The target is an alpha/beta hydrolase from Chryseobacterium.

Target sequence: MKKQIDSLMKKGIKAGNITVVGTSQGGYIAQYVSYYEKNPQLKFVFIGATFKDDSPEKDKNFRLYGRILSITEKSDDGHVPLSQEQRFIRSDIKEFKEIELNTGLNHGFLFKALNDWIIPAKDWASRN

Starting nanobody, numbered sequentially along its chain: QVQLQESGGGLVQAGGSLRLSCAASGSSFSPGYMGWYRQAPGKQREFVAISREEKTLYAGSVKGRFTISRDNAKNTVYLQMNSLEPEDTAVYYCNVEVKKTDYWGQGTQVTVSA

In silico complex, binder last:
């Protein structure tokens, strides 16, 4: 993922026109991309991502960077809001938005093309 | 069992200010994070601000206009809201973590008229 983003920027694509979207385990990977790129103009959408049981807390220097939309589902017991993660609160994020859904679909909300997460993700990708 | 009570909501004209308070009561405790979320009619609940260990995080839409603070002696969190816009109209919810459990207030209405 990081090499692909670096390649796009080498080709002249502006960081602000790149949006990395990750769901569940892909959201965990996308958070590491945010950390390793350290680029405040890159946009990220984390959907159903969590640090509860798979936390990178062992890396005390872990920080999130860029312009981040976090989308969580209240009924998804295995996942917590990103804003409530202790090490995340220490991050210096350029722009942050977090939305809590209440679909009742547990982790399964990711398996349906719901406007509840599609529309916010599209809006975030379109931001200047 | 922790109980949360928000106060300080109301009607205000655009450009005005409000200060929200949320007092936590119940058993003896030391809160982890204390924060604010909001939900406008027909929209999803969204993050506003959170405080933990003298660090704060704000949603981009309120950064520079809103200030979260806390009084740990009173177990109270505040949200100072300046330069209010009609888009800030929502029910504002207090959210507090105690012993790894999150608690939510009943909500306080904030209405910003043009």
């Amino acid at each position: 993922m990081k090499k692909q983003i670096d390649s796009l920027m080498k080709k002249g694509i502006k960081a602000g026109n790149i949006t990395v979207v990750g769901t569940s385990q892909g959201g965990y990977i996308a958070q590491y991309v945010s950390y390793y790129e350290k680029n405040p103009q890159l946009k990220f959408v984390f959907i159903g991502a969590t640090f509860k049981d798979d936390s990178p807390e062992k890396d005390k220097n872990f920080r999130l960077y860029g312009r981040i939309l976090s989308i969580t589902e209240k009924s998804d017991d295995g996942h917590v809001p990103l804003s409530q993660e202790q090490r995340f609160i220490r991050s210096d994020i350029k722009e942050f938005k977090e939305i809590e859904l209440n679909t009742g679909l547990n982790h399964g909300f990711l398996f349906k093309a719901l406007n509840d997460w599609i529309i916010p993700a599209k809006d975030w990708a379109s931001r200047n | 069992q922790v109980q949360l009570q928000e106060s300080g909501g109301g009607l205000v004209q655009a450009g005005g200010s409000l200060r929200l308070s949320c007092a936590a009561s119940g058993s003896s405790f030391s809160p982890g994070y204390m924060g604010w979320y909001r939900q406008a009619p027909g929209k999803q609940r969204e993050f506003v601000a959170i405080s933990r260990e003298e660090k704060t995080l704000y949603a981009g839409s309120v950064k520079g206009r809103f200030t979260i603070s806390r009084d740990n002696a009173k177990n109270t969190v505040y949200l100072q809201m300046n330069s209010l816009e009609p888009e800030d109209t929502a029910v504002y919810y207090c959210n507090v973590e105690v012993k790894k459990t999150d608690y939510w207030g009943q909500g306080t209405q904030v209405t910003v008229s043009a």

Every structure and binding outcome here is predicted by computation, and none is measured in a laboratory.

What happens when the binder takes Y33W+Y58Q, in CDR1 and CDR2? By the model, it becomes far less likely to bind. Binder Tyr33 lies against target Gln84 and hydrogen-bonds to it, while binder Tyr58 only grazes target Phe96. Tryptophan is bulkier and lacks tyrosine's hydroxyl, so it may suit that glutamine poorly. However, the mutant cannot be placed reliably on the target, and neither mutation is tested alone.

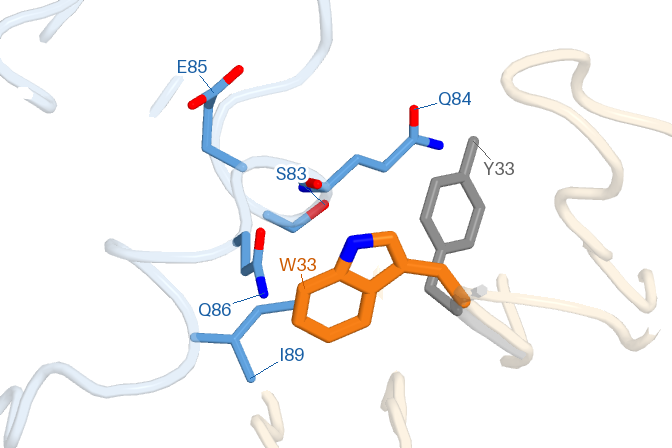
Y33W is overlaid on the starting pose near target Gln84 and Gln86, with the old side chain gray, the new one orange and target residues blue. Throughout, dashed lines are the polar contacts of just the one model drawn; the description keeps to bonds found in a majority of the models.

How does K55R+A59F, within CDR2, compare with the starting design? It is much less likely to bind, the model says. Binder Lys55 and Ala59 originally just brush target Ile89 and Phe96, respectively. Arginine keeps the positive charge, whereas phenylalanine needs far more room than alanine. Crowding is therefore plausible, though there is no dependable pose to confirm it.

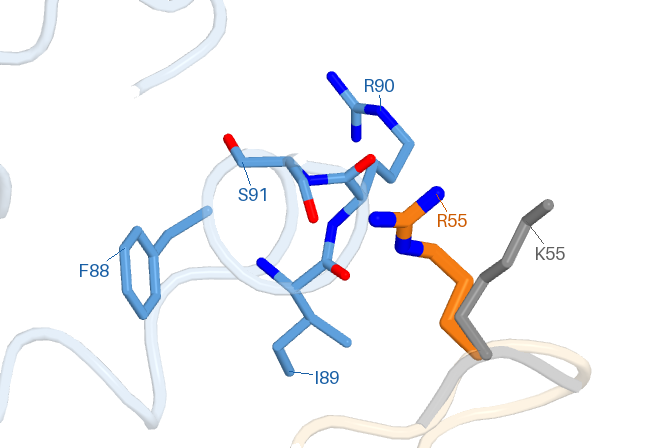
K55R is overlaid on the starting pose beside target Phe88, Ile89, Arg90 and Ser91.

What about two CDR2 neighbors, R52Q+E53H? The model makes binding far less likely. In the starting design, binder Arg52 rests against target Gln86 and Ile89, and binder Glu53 hydrogen-bonds to that same Gln86. Both replacements can form hydrogen bonds, but their reach and shape differ, which may be why no clear binding position emerges.

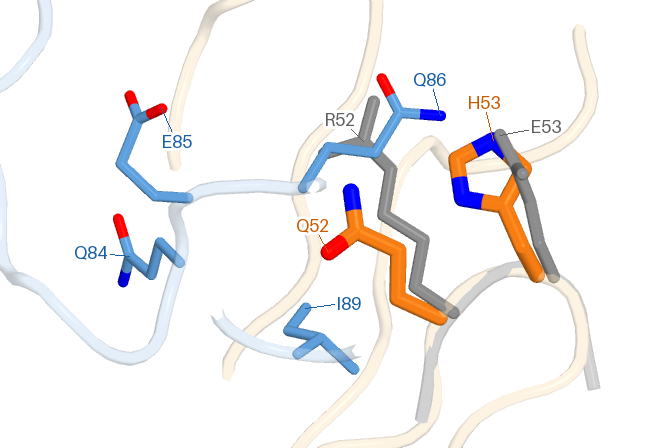
R52Q+E53H is laid onto the starting pose near target Gln84, Gln86 and Ile89.

And if the same pair becomes R52T+E53V? This design, too, is far less likely to bind by the model, and its placement is uncertain. Threonine and valine are short and branch close to the backbone. They probably cannot reach the target helix around Gln86 as the longer arginine and glutamate do.

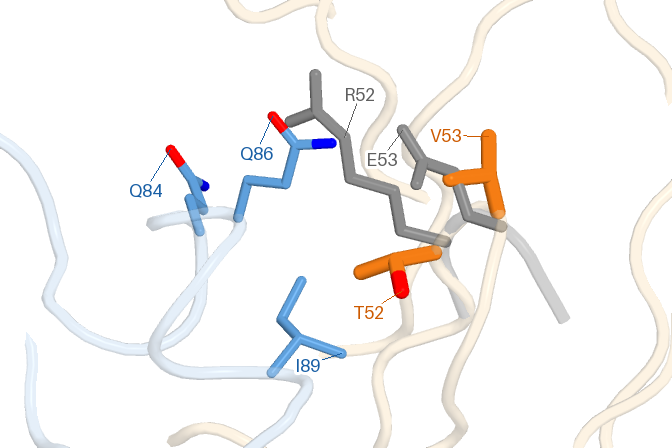
R52T+E53V is laid onto the starting pose beside target Gln84, Gln86 and Ile89.

Where does Y33W+A59V, spanning CDR1 and CDR2, leave us? Binding is much less likely in the model, so the starting design remains the running best. The binder gives up Tyr33, a hydrogen-bond partner of target Gln84, and gains bulk beside target Phe96. Neither design containing Trp33 yields a trustworthy pose, which casts suspicion on tryptophan, although each carries a second mutation.

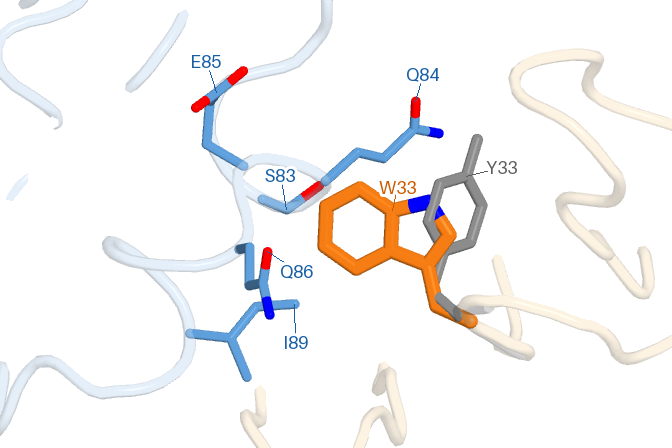
Y33W is superimposed on the starting pose near target Ser83, Gln84 and Gln86.

What would you expect from E53F+L57M, both in CDR2? The model finds this design more likely to bind, and it becomes the running best, with both mutations carried forward. Binder Phe53 lies against target Gln86, replacing the glutamate's hydrogen bond. Where binder Leu57 touches target Phe88 and Phe96, Met57 touches Phe88, Ile89 and Ile93. Flexible methionine may fit this hydrophobic patch better, but the two mutations share the credit.

Other contacts shift as well. Binder Phe47 and Ile50 now meet target Phe88, and binder Arg52 hydrogen-bonds to the backbone of target Gln84. In exchange, binder Tyr37 loses its hydrogen bond to Gln84, and binder Ile50 leaves target Ile89.

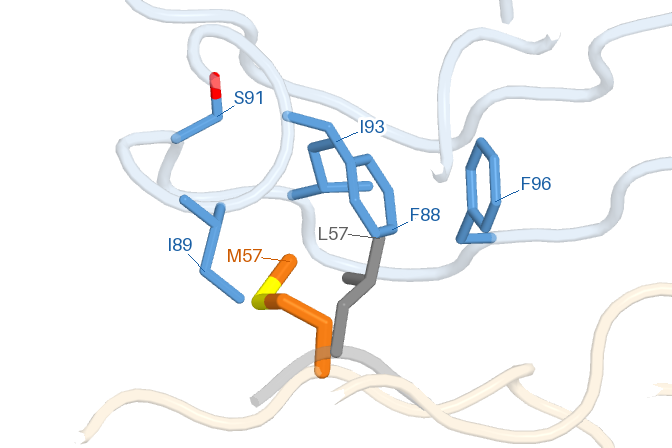
L57M is shown among target Phe88, Ile89, Ile93 and Phe96.

What follows from adding R52P+N95S, in CDR2 and CDR3? The result is far less likely to bind, according to the model. Binder Arg52 and Asn95 both hydrogen-bond to target Gln84 in the running best. Proline cannot donate a hydrogen bond and constrains the loop, while serine is shorter than asparagine. Both links may be lost, though the predicted complex is too uncertain to show it.

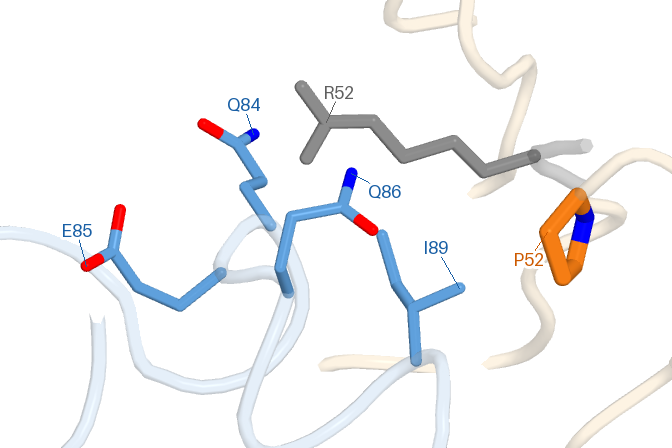
R52P appears with target Gln84, Glu85, Gln86 and Ile89.

How about Y58D+D102L, again in CDR2 and CDR3? The modelled likelihood of binding drops sharply. Binder Tyr58 only skims target Phe96, and binder Asp102 has no lasting target contact, so the contacts do not explain why no reliable pose is found. One possibility is that exchanging an aromatic ring for a charged group at position 58 unsettles the nanobody's own structure.

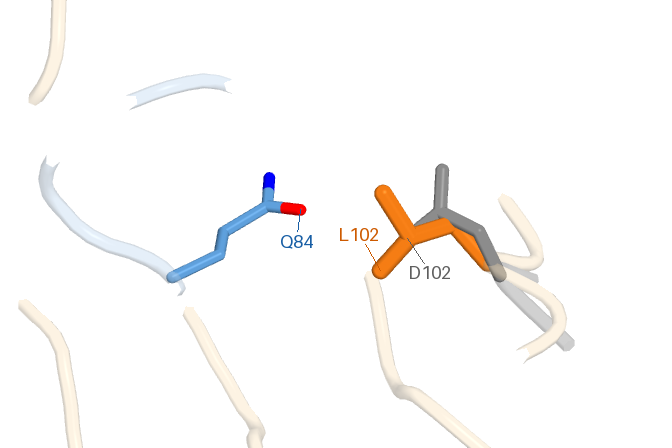
D102L is shown with target Gln84.

What does the single CDR1 mutation G32D do? It leaves the binder far less likely to bind, by the model. Binder Gly32 makes no persistent contact with the target, and the mutant has no convincing placement. Glycine permits unusual backbone shapes, and this one adjoins binder Tyr33, so an indirect effect in this particular design is conceivable.

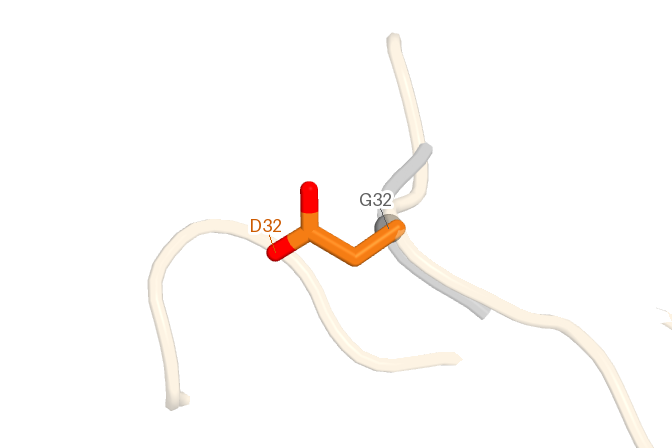
G32D is shown with no target residue close enough to draw.

And D102A, on its own in CDR3? By the model, this design is far more likely to bind, and it becomes the running best, carrying E53F+L57M+D102A. Neither aspartate nor alanine holds a steady target contact here. Elsewhere, binder Tyr37 regains its hydrogen bond to target Gln84, and binder Phe53 adds contact with target Ile89. A small, uncharged residue may help the surrounding interface settle. Leucine also removes the charge in Y58D+D102L, so either its size or its companion mutation presumably accounts for the difference.

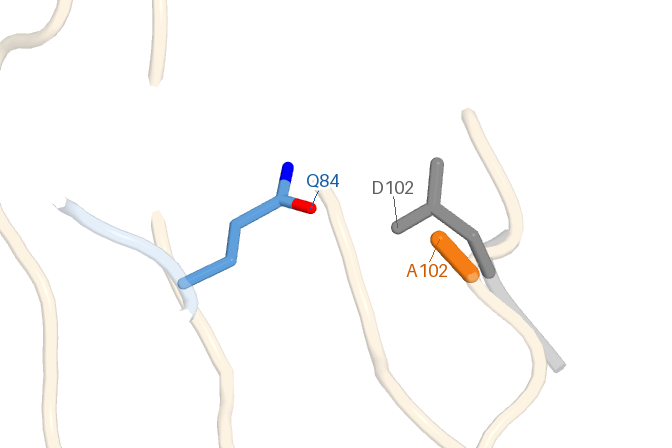
D102A is shown with target Gln84.

What does R52G do to CDR2 in this new setting? The design becomes much less likely to bind in the model. Binder Arg52 hydrogen-bonds to the backbone of target Gln84 and lies along Gln86 and Ile89, whereas glycine scarcely reaches Ile89. Binder Phe53 also loses target Gln86 and Ile89, and binder Lys55 loses Ile89, although binder Tyr33 gains it. This single mutation isolates the arginine's importance and suggests that it holds its loop neighbors against the target.

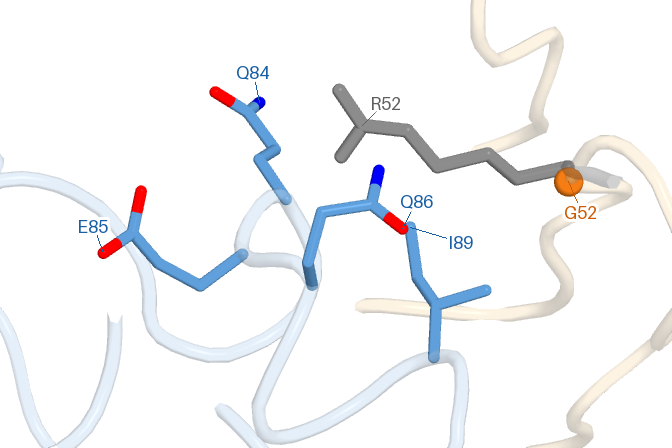
R52G appears beside target Gln84, Gln86 and Ile89.

How do two familiar mutations behave together as G32D+K55R? The model rates the design about as likely to bind as the running best, which stays in place. Binder Asp32 has no steady target partner. Binder Arg55 keeps the lysine's contact with target Ile89 and adds a hydrogen bond to its backbone. The earlier penalty for G32D is absent, perhaps because Ala102 or Arg55 offsets it: a mutation's effect can depend on the surrounding sequence.

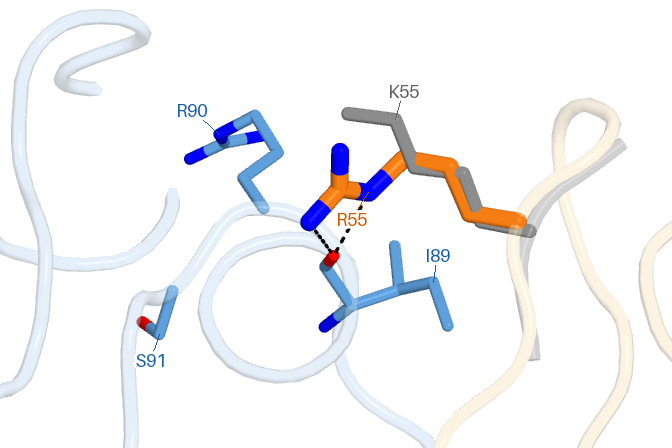
K55R is shown beside target Ile89, Arg90 and Ser91.

What comes of S30R+T56A, in CDR1 and CDR2? The predicted likelihood of binding hardly moves, and neither mutation is kept. Binder position 30 makes no lasting target contact as serine or arginine, and position 56 only brushes target Ile89 as threonine or alanine. The threonine's hydroxyl thus seems to contribute little.

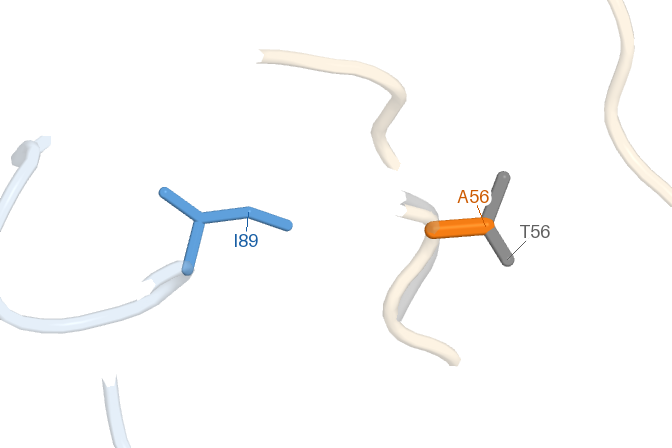
T56A is shown near target Ile89.

What does K55R do by itself? Binding is about equally likely, by the model. Binder Arg55 leans on target Ile89 just as lysine does, this time without the backbone hydrogen bond. Both side chains have a hydrocarbon stretch below a charged tip, which may be all this contact needs.

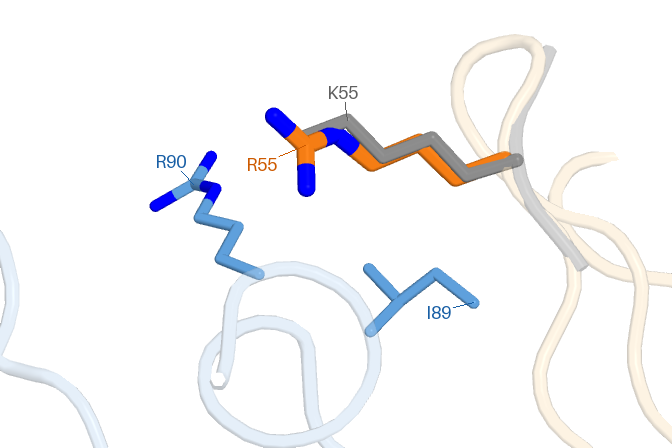
K55R appears with target Ile89 and Arg90.

And S30R by itself? The model again sees essentially the same chance of binding. Neither residue at binder position 30 engages the target steadily, so the added length and positive charge appear to find nothing to attract or obstruct.

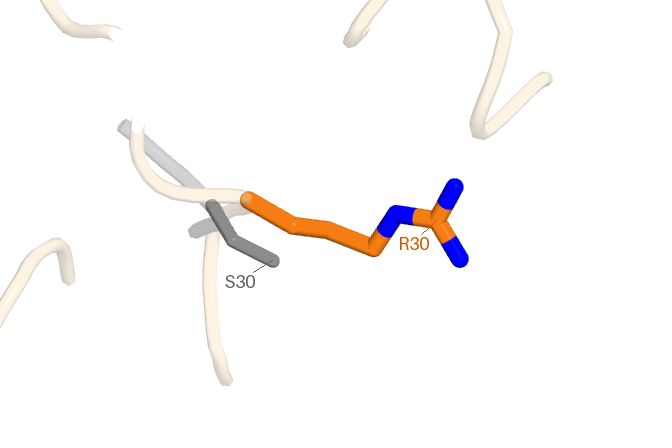
S30R is shown with no target residue within drawing range.

What about the adjacent CDR2 mutations K55R+T56A? This design is roughly as likely to bind as the running best, by the model, and does not replace it. Binder Arg55 touches target Ile89 and hydrogen-bonds to its backbone, while binder Ala56 stays marginal. An extra hydrogen bond need not help, possibly because it merely replaces one made with water.

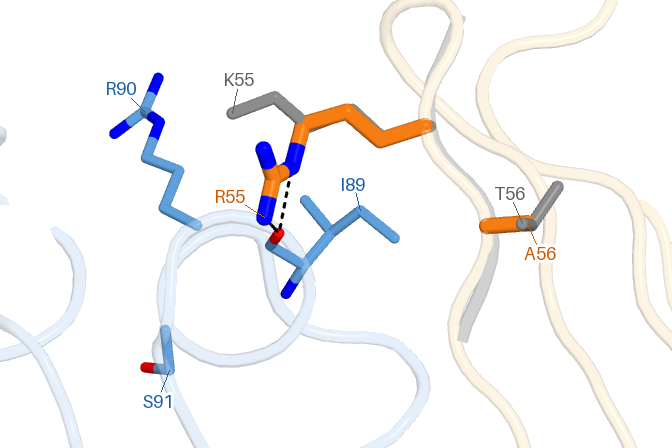
K55R+T56A is shown alongside target Ile89, Arg90 and Ser91.

What happens when Y58F removes a hydroxyl from CDR2? The modelled chance of binding stays about level, and tyrosine is retained. Either ring at binder position 58 makes only glancing contact with target Phe96. The hydroxyl looks dispensable, though this does not tell us whether the ring is.

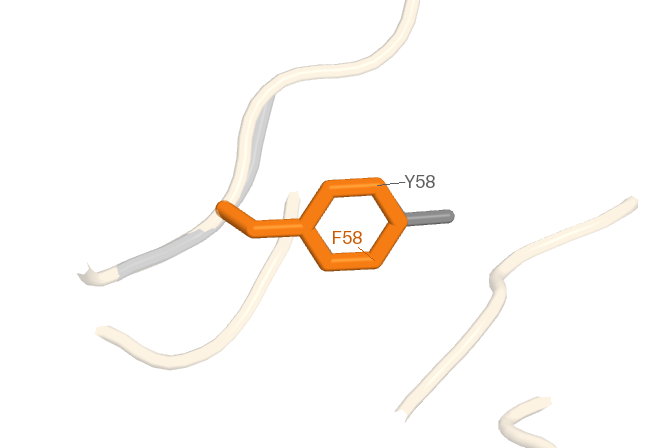
Y58F is shown with no target residue near enough to draw.

How does R52Y+Y58L, both in CDR2, fare? It is far less likely to bind, the model predicts. Binder Tyr52 still meets target Gln86 and Ile89 but lacks the arginine's hydrogen bond to the Gln84 backbone, and binder Leu58 has no steady target contact. Binder Phe53 loses target Gln86 and Ile89, and binder Ile50 loses target Phe88. A new hydrogen bond from binder Lys55 to the backbone of target Ser91 does not compensate. The resemblance to R52G points toward the missing arginine, although Y58L may contribute.

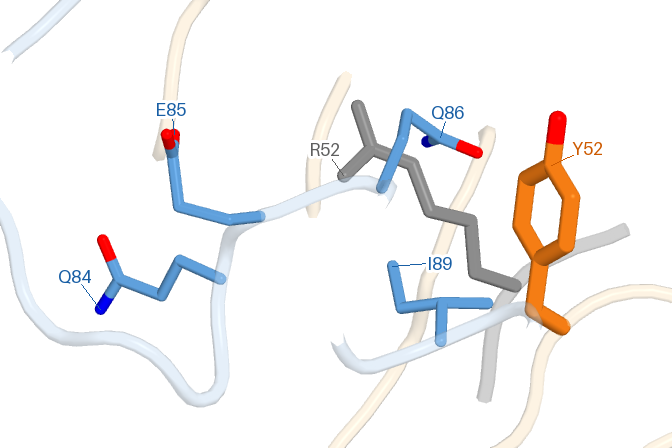
R52Y appears among target Gln84, Glu85, Gln86 and Ile89.

The best design overall carries E53F+L57M+D102A. By the model, it is far more likely to bind than the starting nanobody, and its interface is predicted with confidence.

Final sequence: QVQLQESGGGLVQAGGSLRLSCAASGSSFSPGYMGWYRQAPGKQREFVAISRFEKTMYAGSVKGRFTISRDNAKNTVYLQMNSLEPEDTAVYYCNVEVKKTAYWGQGTQVTVSA

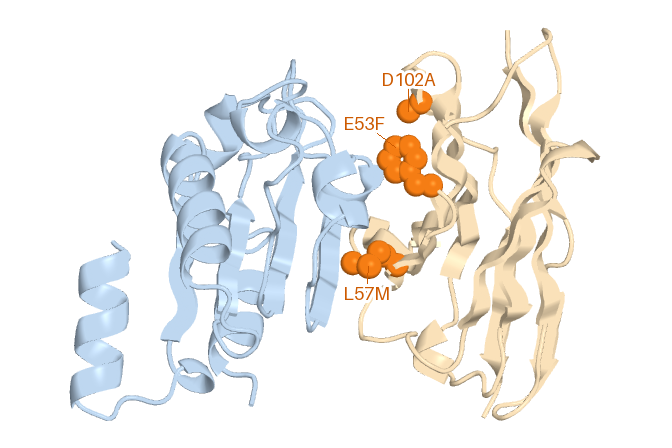
The whole final complex shows the target in pale blue and the binder in pale orange, with the side chains of E53F+L57M+D102A as orange spheres.

So what does this target want from a binder? The predictions favor hydrogen-bonding side chains around target Gln84, supplied by binder Tyr33, Tyr37 and Asn95, with Arg52 reaching its backbone. Beside these, they favor hydrophobic surfaces: an aromatic binder Phe53 against target Gln86 and Ile89, together with a flexible binder Met57 against target Phe88, Ile89 and Ile93. Binder Phe47 and Ile50 also cover target Phe88. At binder position 102, alanine is strongly preferred to aspartate despite having no steady target contact.

The modelled framework also holds a target strand, with binder Arg45, Phe47 and Gly60 making backbone hydrogen bonds to target Glu100, Glu98 and Phe96, respectively. Arg45 adds a salt bridge to that Glu100, and binder Gln44 meets target Leu101 and Asp116. These binder positions are never mutated, so their importance is inferred from the structure alone.

The predictions tolerate lysine or arginine at binder position 55, either tyrosine or phenylalanine at 58, and the mutations S30R and T56A. Above all, they argue against replacing Arg52, since every design that does so fares far worse. They also suggest caution with G32D, whose effect depends on context, and with tryptophan at 33, serine at 95, nonaromatic residues at 58 and larger residues at 59, although these last four kinds of change are seen only alongside other mutations.